# Nanobody substitutions against an archaeal oxidase-domain protein

The target is the pyridoxamine 5'-phosphate oxidase N-terminal domain-containing protein from Candidatus Bathyarchaeota archaeon.

Target sequence: MNHKSVELQEIWKYLDGEPHVFLATVDVDQPRVRPVTLIHLKEKLYVTAGSNDAKVKQIKQNSKTEFCLLLEKDERKGTVRAECIAQIVEDKDVKADVFNNISFAKEFWKSPDDPNYTVIKLKPISFEYMKPETIEAVKIEV

Starting nanobody, numbered sequentially rather than by an antibody scheme: EVQLVESGGGVVQPGGSLRLSCVASRIIFSFDQMAWYRQTPGNQRDWLATIIIGGWTFYADSVKGRFTVSRDNAKNTVYLQMNSLRPEDTALYYCRDEENEYWGQGTLVTVSS

A model of the two together, with the target as the first chain:
Amino acid sequence: MNHKSVELQEIWKYLDGEPHVFLATVDVDQPRVRPVTLIHLKEKLYVTAGSNDAKVKQIKQNSKTEFCLLLEKDERKGTVRAECIAQIVEDKDVKADVFNNISFAKEFWKSPDDPNYTVIKLKPISFEYMKPETIEAVKIEV
Amino acid sequence: EVQLVESGGGVVQPGGSLRLSCVASRIIFSFDQMAWYRQTPGNQRDWLATIIIGGWTFYADSVKGRFTVSRDNAKNTVYLQMNSLRPEDTALYYCRDEENEYWGQGTLVTVSS
Repeated sequence: MNHKSVELQEIWKYLDGEPHVFLATVDVDQPRVRPVTLIHLKEKLYVTAGSNDAKVKQIKQNSKTEFCLLLEKDERKGTVRAECIAQIVEDKDVKADVFNNISFAKEFWKSPDDPNYTVIKLKPISFEYMKPETIEAVKIEV
Repeated sequence: EVQLVESGGGVVQPGGSLRLSCVASRIIFSFDQMAWYRQTPGNQRDWLATIIIGGWTFYADSVKGRFTVSRDNAKNTVYLQMNSLRPEDTALYYCRDEENEYWGQGTLVTVSS
């Protein structure tokens, strides 16, 4: 039974508001990490990218990813780490929904049909959550 | 082919200011993570500042408070505003697309009395 619904609700709330996270990808056998803006829509996670970006090429070759979000609450620090499987989104309706529900898309792409507009879906397999309040880490399988 | 072209370098007195520009030559270019570096002869390129998608900026301690990175996505341009320049800021300045590992050719800044 998944009695971790309180912690999971806390995690999903921290993932609202287009937070900046550090996203790890694998380039053959070399880890790569960069900051990205994480998009949370109805418990689905996305990252937008230029279609020719290195991370897009890397994810097409190896879907294993992880992100880390640094947390701060009342001057206390914490983290959310998420092991994810990444997928390039091909569904045009999903791409349009993401485009129309984020604050920055029009700064980079004219429309969701822009050939340089790519959406990556991150399916979390597990979260590792260090709460800012308690310095206690919990792992949550999803 | 994507090219990054820096401009705005020149000769300036100590305490002066310059604004460097970095223009991407192709429209199909994402400004996911852009950075500024500088290099003096015989040394490695030193990281100075980074700007990422969503507007966050990061600075090396040596330039924090004096340099500001920004961008204008409509013009495919990243800027480095350099204030309170010192002789030790004399260098060849490069922009870099960190995600895709493209470098510009550099623009020279000389700070001399």

All structures here are computed models, and the binding outcomes drawn from them are predictions, not measurements.

## The three CDR loops

Problem 1. Is S30I/G55D/E101K predicted to be deleterious to binding?

Solution. No; it is advantageous, and this mutant becomes the baseline. In CDR1, Ser30 grazes target Gly50 and Asp53, whereas Ile30 brushes target Phe108. Binder Phe31 gains packing against target Phe104, while binder Asn100 loses its hydrogen bond to target Asp53. Position 55 in CDR2 makes no lasting contact either way, and CDR3's new Lys101 sits near the like-charged target Arg32. Better hydrophobic packing may outweigh the costs, but no substitution can be credited alone.

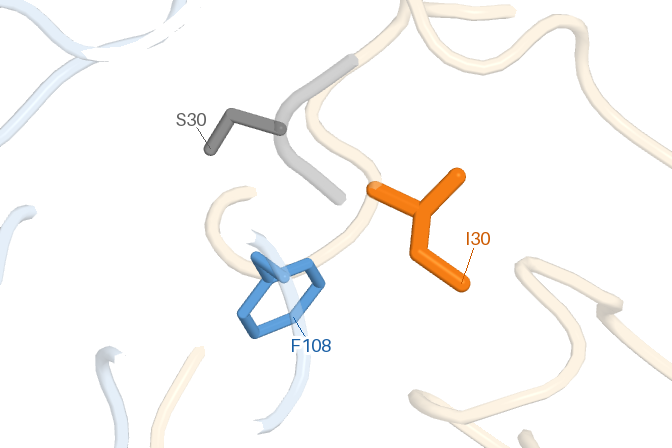
S30I near target Phe108, with the old binder laid onto the new pose (old side chain gray, new orange, target residues blue). These views use one predicted model apiece and draw its polar contacts as dashes; the description keeps to bonds found in a majority of the models.

Problem 2. Is F29E/F31L/I52V expected to enhance or reduce affinity?

Solution. It is expected to reduce it sharply, and no reliable complex emerges. In the baseline, binder Phe29 rests against target Ala49, Gly50, Phe108 and Trp109, binder Phe31 against target Phe104 and Phe108, and CDR2's Ile52 against target Pro35. Placing a charged glutamate on a largely nonpolar patch is one plausible cause.

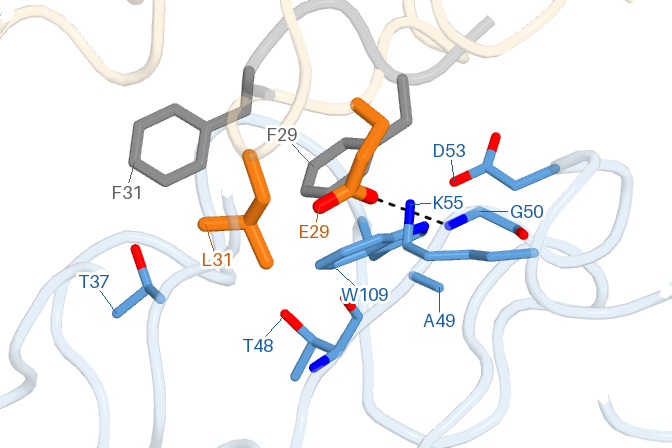
F29E and F31L, with target residues including Ala49, Gly50 and Trp109.

Problem 3. Is I27T/F29L/F31G harmful or helpful to the modelled complex?

Solution. Neither; it is roughly neutral, so the baseline stands. Thr27, like isoleucine, skims target Asn52 and Asn116. Leu29 keeps target Ala49, Phe108 and Trp109 but loses Gly50. Gly31 gives up the aromatic packing and only grazes target Phe108. A new backbone hydrogen bond between binder Arg26 and target Asn116 may compensate, as may relief of the repulsion between binder Glu99 and target Asp53.

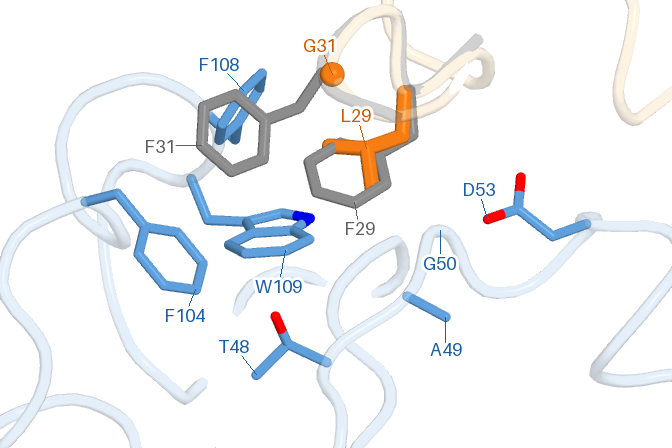
F29L and F31G, with target residues including Ala49, Phe104, Phe108 and Trp109.

Problem 4. Is D32Q predicted to be deleterious to binding?

Solution. Yes, severely; the mutant cannot be placed confidently on the target. CDR1's Asp32 forms a salt bridge with target Lys55, which neutral glutamine cannot reproduce. That attraction seems to matter more than the repulsion from nearby target Asp53.

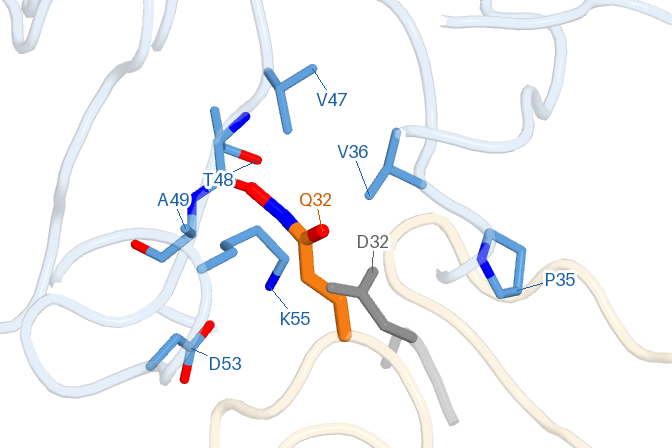
D32Q, with target residues including Asp53 and Lys55.

## Around the target's Pro35 strand

Problem 5. Is I53V expected to be affinity-enhancing or affinity-reducing?

Solution. It is expected to be strongly enhancing, and Val53 joins the baseline. Both side chains at this CDR2 position lie against target His20, Pro35 and Val36, so the contacts do not explain the gain. Valine, still branched but one carbon smaller, may fit these strands more comfortably.

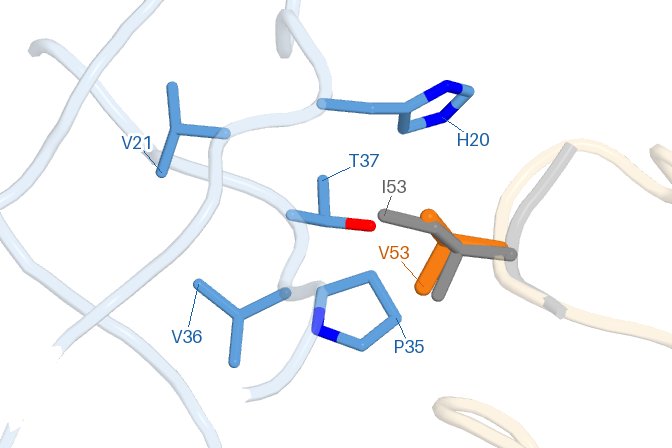
I53V beside target His20, Pro35 and Val36.

Problem 6. Is I27V/D32V/V53W harmful or helpful to the modelled complex?

Solution. Very harmful, leaving no dependable binding mode. Val32 cannot form the salt bridge to target Lys55, and tryptophan probably crowds the target surface where valine met His20, Pro35 and Val36. Binder position 27, only lightly engaged beforehand, is a less likely culprit.

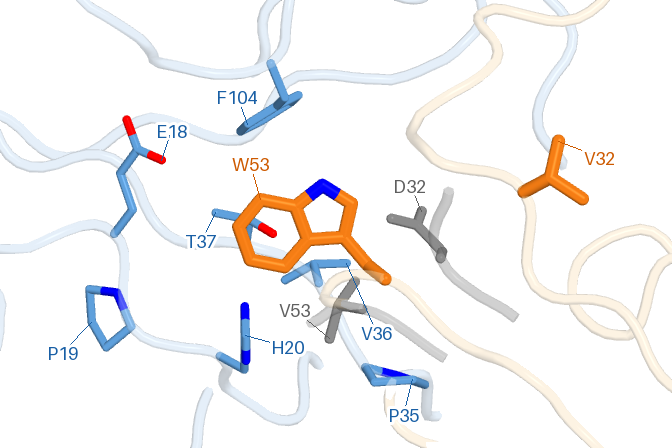
V53W and D32V laid onto the earlier design's pose, near target His20, Pro35 and Val36.

Problem 7. Is F31H/I52M predicted to be deleterious to binding?

Solution. No; it is advantageous, and both substitutions enter the baseline. His31 preserves ring packing with target Phe104 and Phe108 and adds a hydrogen bond to target Thr37. Met52 covers target Pro35 as isoleucine does, while framework Asn73 loses packing with target Glu107. A ring that can also hydrogen-bond plausibly suits this mixed surface, though methionine may contribute too.

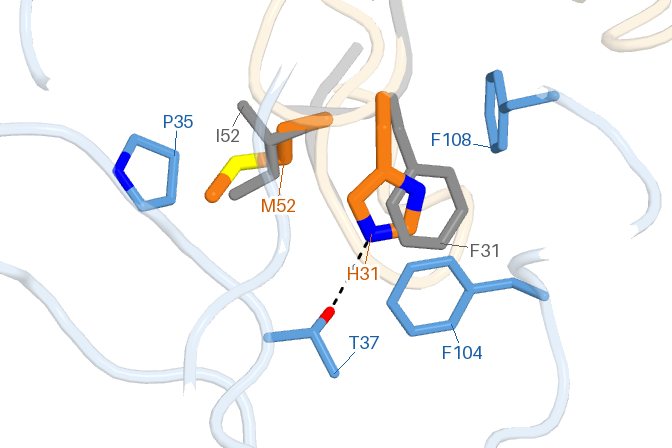
F31H and I52M with target Pro35, Thr37, Phe104 and Phe108.

## The charged patch and the packing surfaces

Problem 8. Is G54S/E99D expected to enhance or reduce affinity?

Solution. A large reduction is expected, with no convincing docked arrangement. CDR3's Glu99 forms salt bridges with target Arg34 and Lys55 and hydrogen-bonds to the target backbone at Ala54 and Lys55. Aspartate keeps the charge but may lack the reach. Serine could also interfere where binder Gly54 brushes target His20.

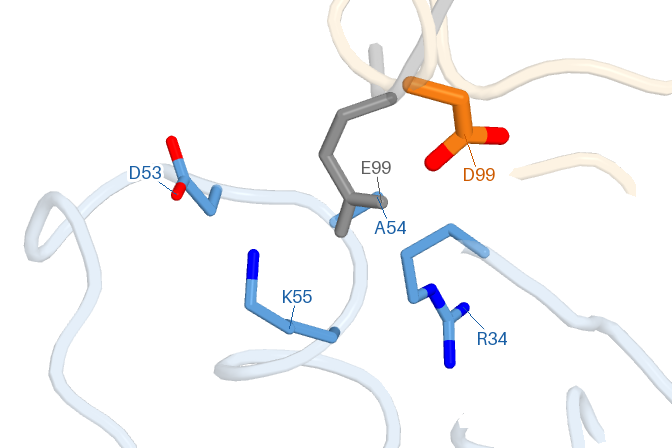
E99D with target Arg34, Asp53, Ala54 and Lys55.

Problem 9. Is F29L/H31L/G54H harmful or helpful to the modelled complex?

Solution. Very harmful. Binder residue 29 leaves its nonpolar patch for target Ser51, Asn52 and Asn116. Leu31 loses the bond to target Thr37 and merely skims Phe108. His54 presses against target Glu18 and Phe104, whereas glycine only grazes His20. Since Leu29 is tolerated in mutant 3, the other substitutions, or the combination, probably drive the rearrangement.

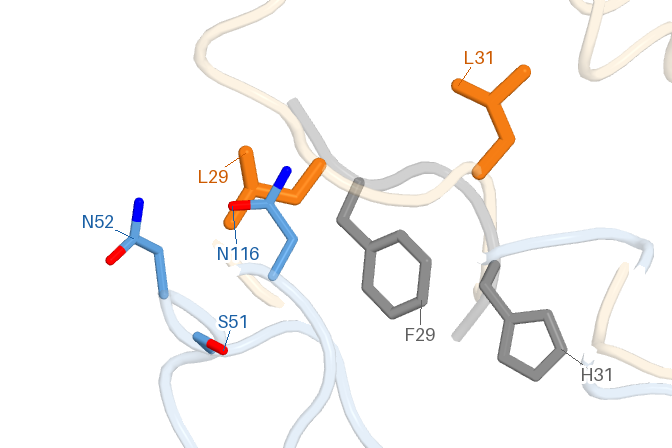
F29L and H31L with target Ser51, Asn52 and Asn116, the old binder laid onto the new pose.

Problem 10. Is E99W predicted to be deleterious to binding?

Solution. Yes, severely, and the binder's placement becomes uncertain. Bulky, uncharged tryptophan cannot replace a carboxylate that pairs with target Arg34 and Lys55 and accepts backbone hydrogen bonds. This lone substitution shows that binder position 99 matters in its own right.

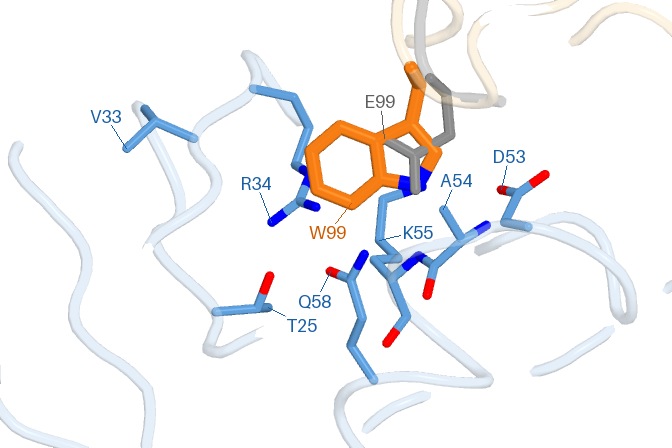
E99W laid onto the earlier design's pose, near target Arg34, Ala54 and Lys55.

Problem 11. Is I30R/V53M expected to be affinity-enhancing or affinity-reducing?

Solution. It is expected to be strongly reducing. Arg30 engages target Phe108 more fully than isoleucine does, but Met53 loses target Val36 while keeping His20 and Pro35. A long, flexible side chain may fit there less well than valine, although arginine's charge could also carry a cost.

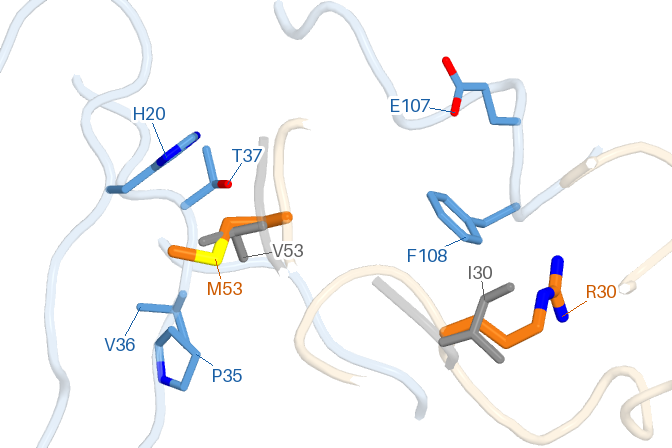
V53M and I30R, with target residues including His20, Pro35, Val36 and Phe108.

Problem 12. Is H31I/M52V/V53L harmful or helpful to the modelled complex?

Solution. Very harmful, although each position keeps its packing partners. Ile31 cannot hydrogen-bond to target Thr37, and binder Gln33 loses its packing with target Pro35, while binder Asn73 regains packing with target Glu107. The lost contacts and altered shapes may share the blame.

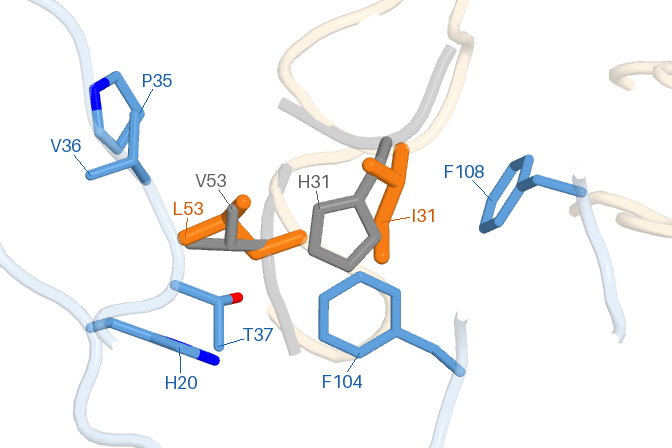
V53L and H31I, with target residues including Pro35, Thr37 and Phe104.

## CDR1 and the target's loops

Problem 13. Is I27W predicted to be deleterious to binding?

Solution. No, it is about neutral and is not kept. Ile27 only grazes target Asn52 and Asn116, whereas Trp27 lies against target Pro115 and Asn116. Binder Arg26 also gains a backbone hydrogen bond to target Asn116. Extra contact at this edge apparently adds little.

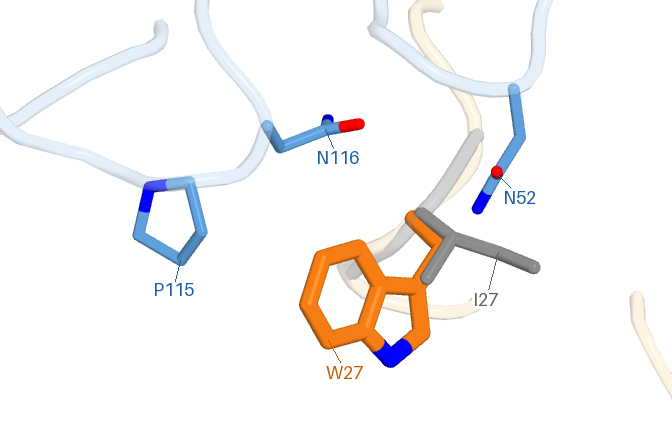
I27W with target Asn52, Pro115 and Asn116.

Problem 14. Is I27G/F29K/D32Y expected to enhance or reduce affinity?

Solution. It is expected to reduce it greatly, and no trustworthy complex results. Lys29 brings charge to a position facing target Phe108 and Trp109, Tyr32 forfeits the salt bridge to target Lys55, and Gly27 replaces a lightly engaged side chain with flexibility. Any of these could contribute.

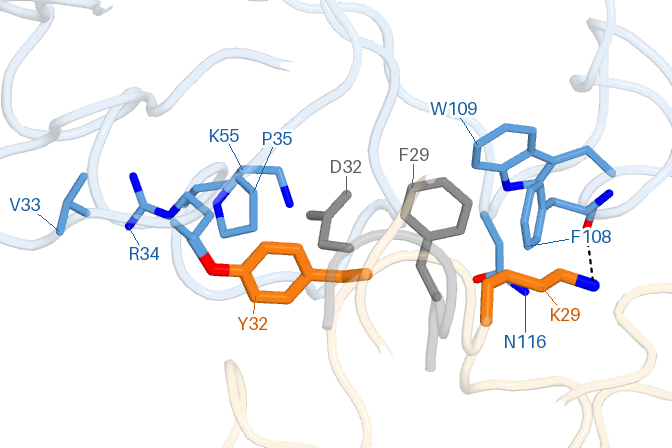
F29K and D32Y, with target residues including Lys55, Phe108 and Trp109.

Problem 15. Is R26L harmful or helpful to the modelled complex?

Solution. Neither; it is roughly neutral, and the baseline stays. Arg26 makes glancing contact with target Asp114 and Asn116, and leucine with Asn116 alone, so there seems little to lose.

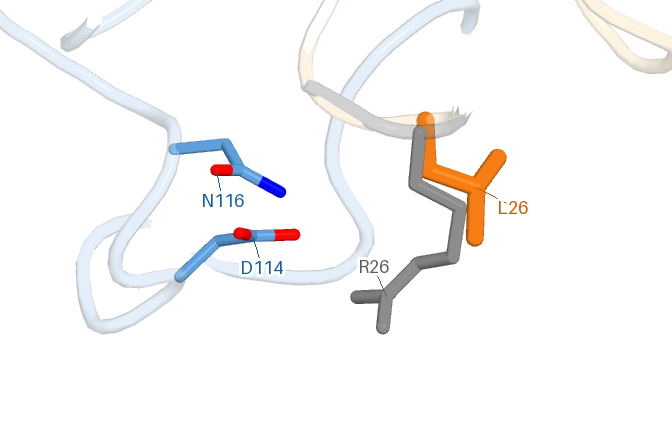
R26L with target Asp114 and Asn116.

## The whole interface

The best design is mutant 7, which carries S30I/F31H/I52M/I53V/G55D/E101K and is predicted to bind far better than the starting nanobody.

Final sequence: EVQLVESGGGVVQPGGSLRLSCVASRIIFIHDQMAWYRQTPGNQRDWLATIMVGDWTFYADSVKGRFTVSRDNAKNTVYLQMNSLRPEDTALYYCRDEENKYWGQGTLVTVSS

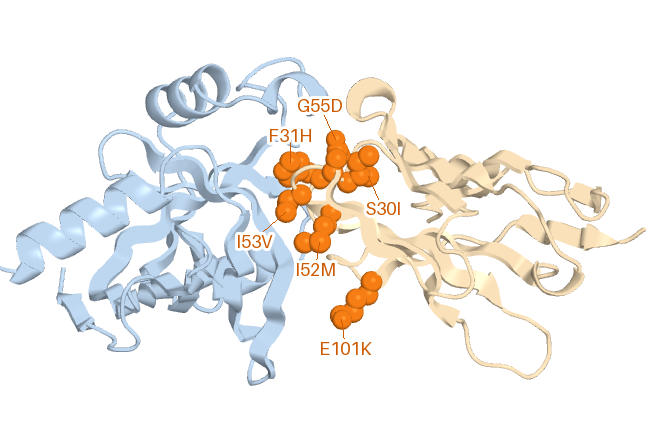
The final complex, with the target pale blue, the binder pale orange and side chains that differ from the start as orange spheres.

The predictions favor acidic binder residues at the target's basic patch: Asp32 facing Lys55, and Glu99 reaching Arg34, Lys55 and the nearby backbone. They also favor a hydrophobic residue such as Phe29 against target Phe108 and Trp109, and compact Val53 against target His20, Pro35 and Val36. Binder His31 and Met52 are favored as a pair, combining packing with a hydrogen bond to target Thr37.

Binder positions 26 and 27 tolerate some change without predicted gain. The models argue against replacing either acid or enlarging residue 53 and, on evidence from combined substitutions only, against a charge at 29 or a side chain at 54.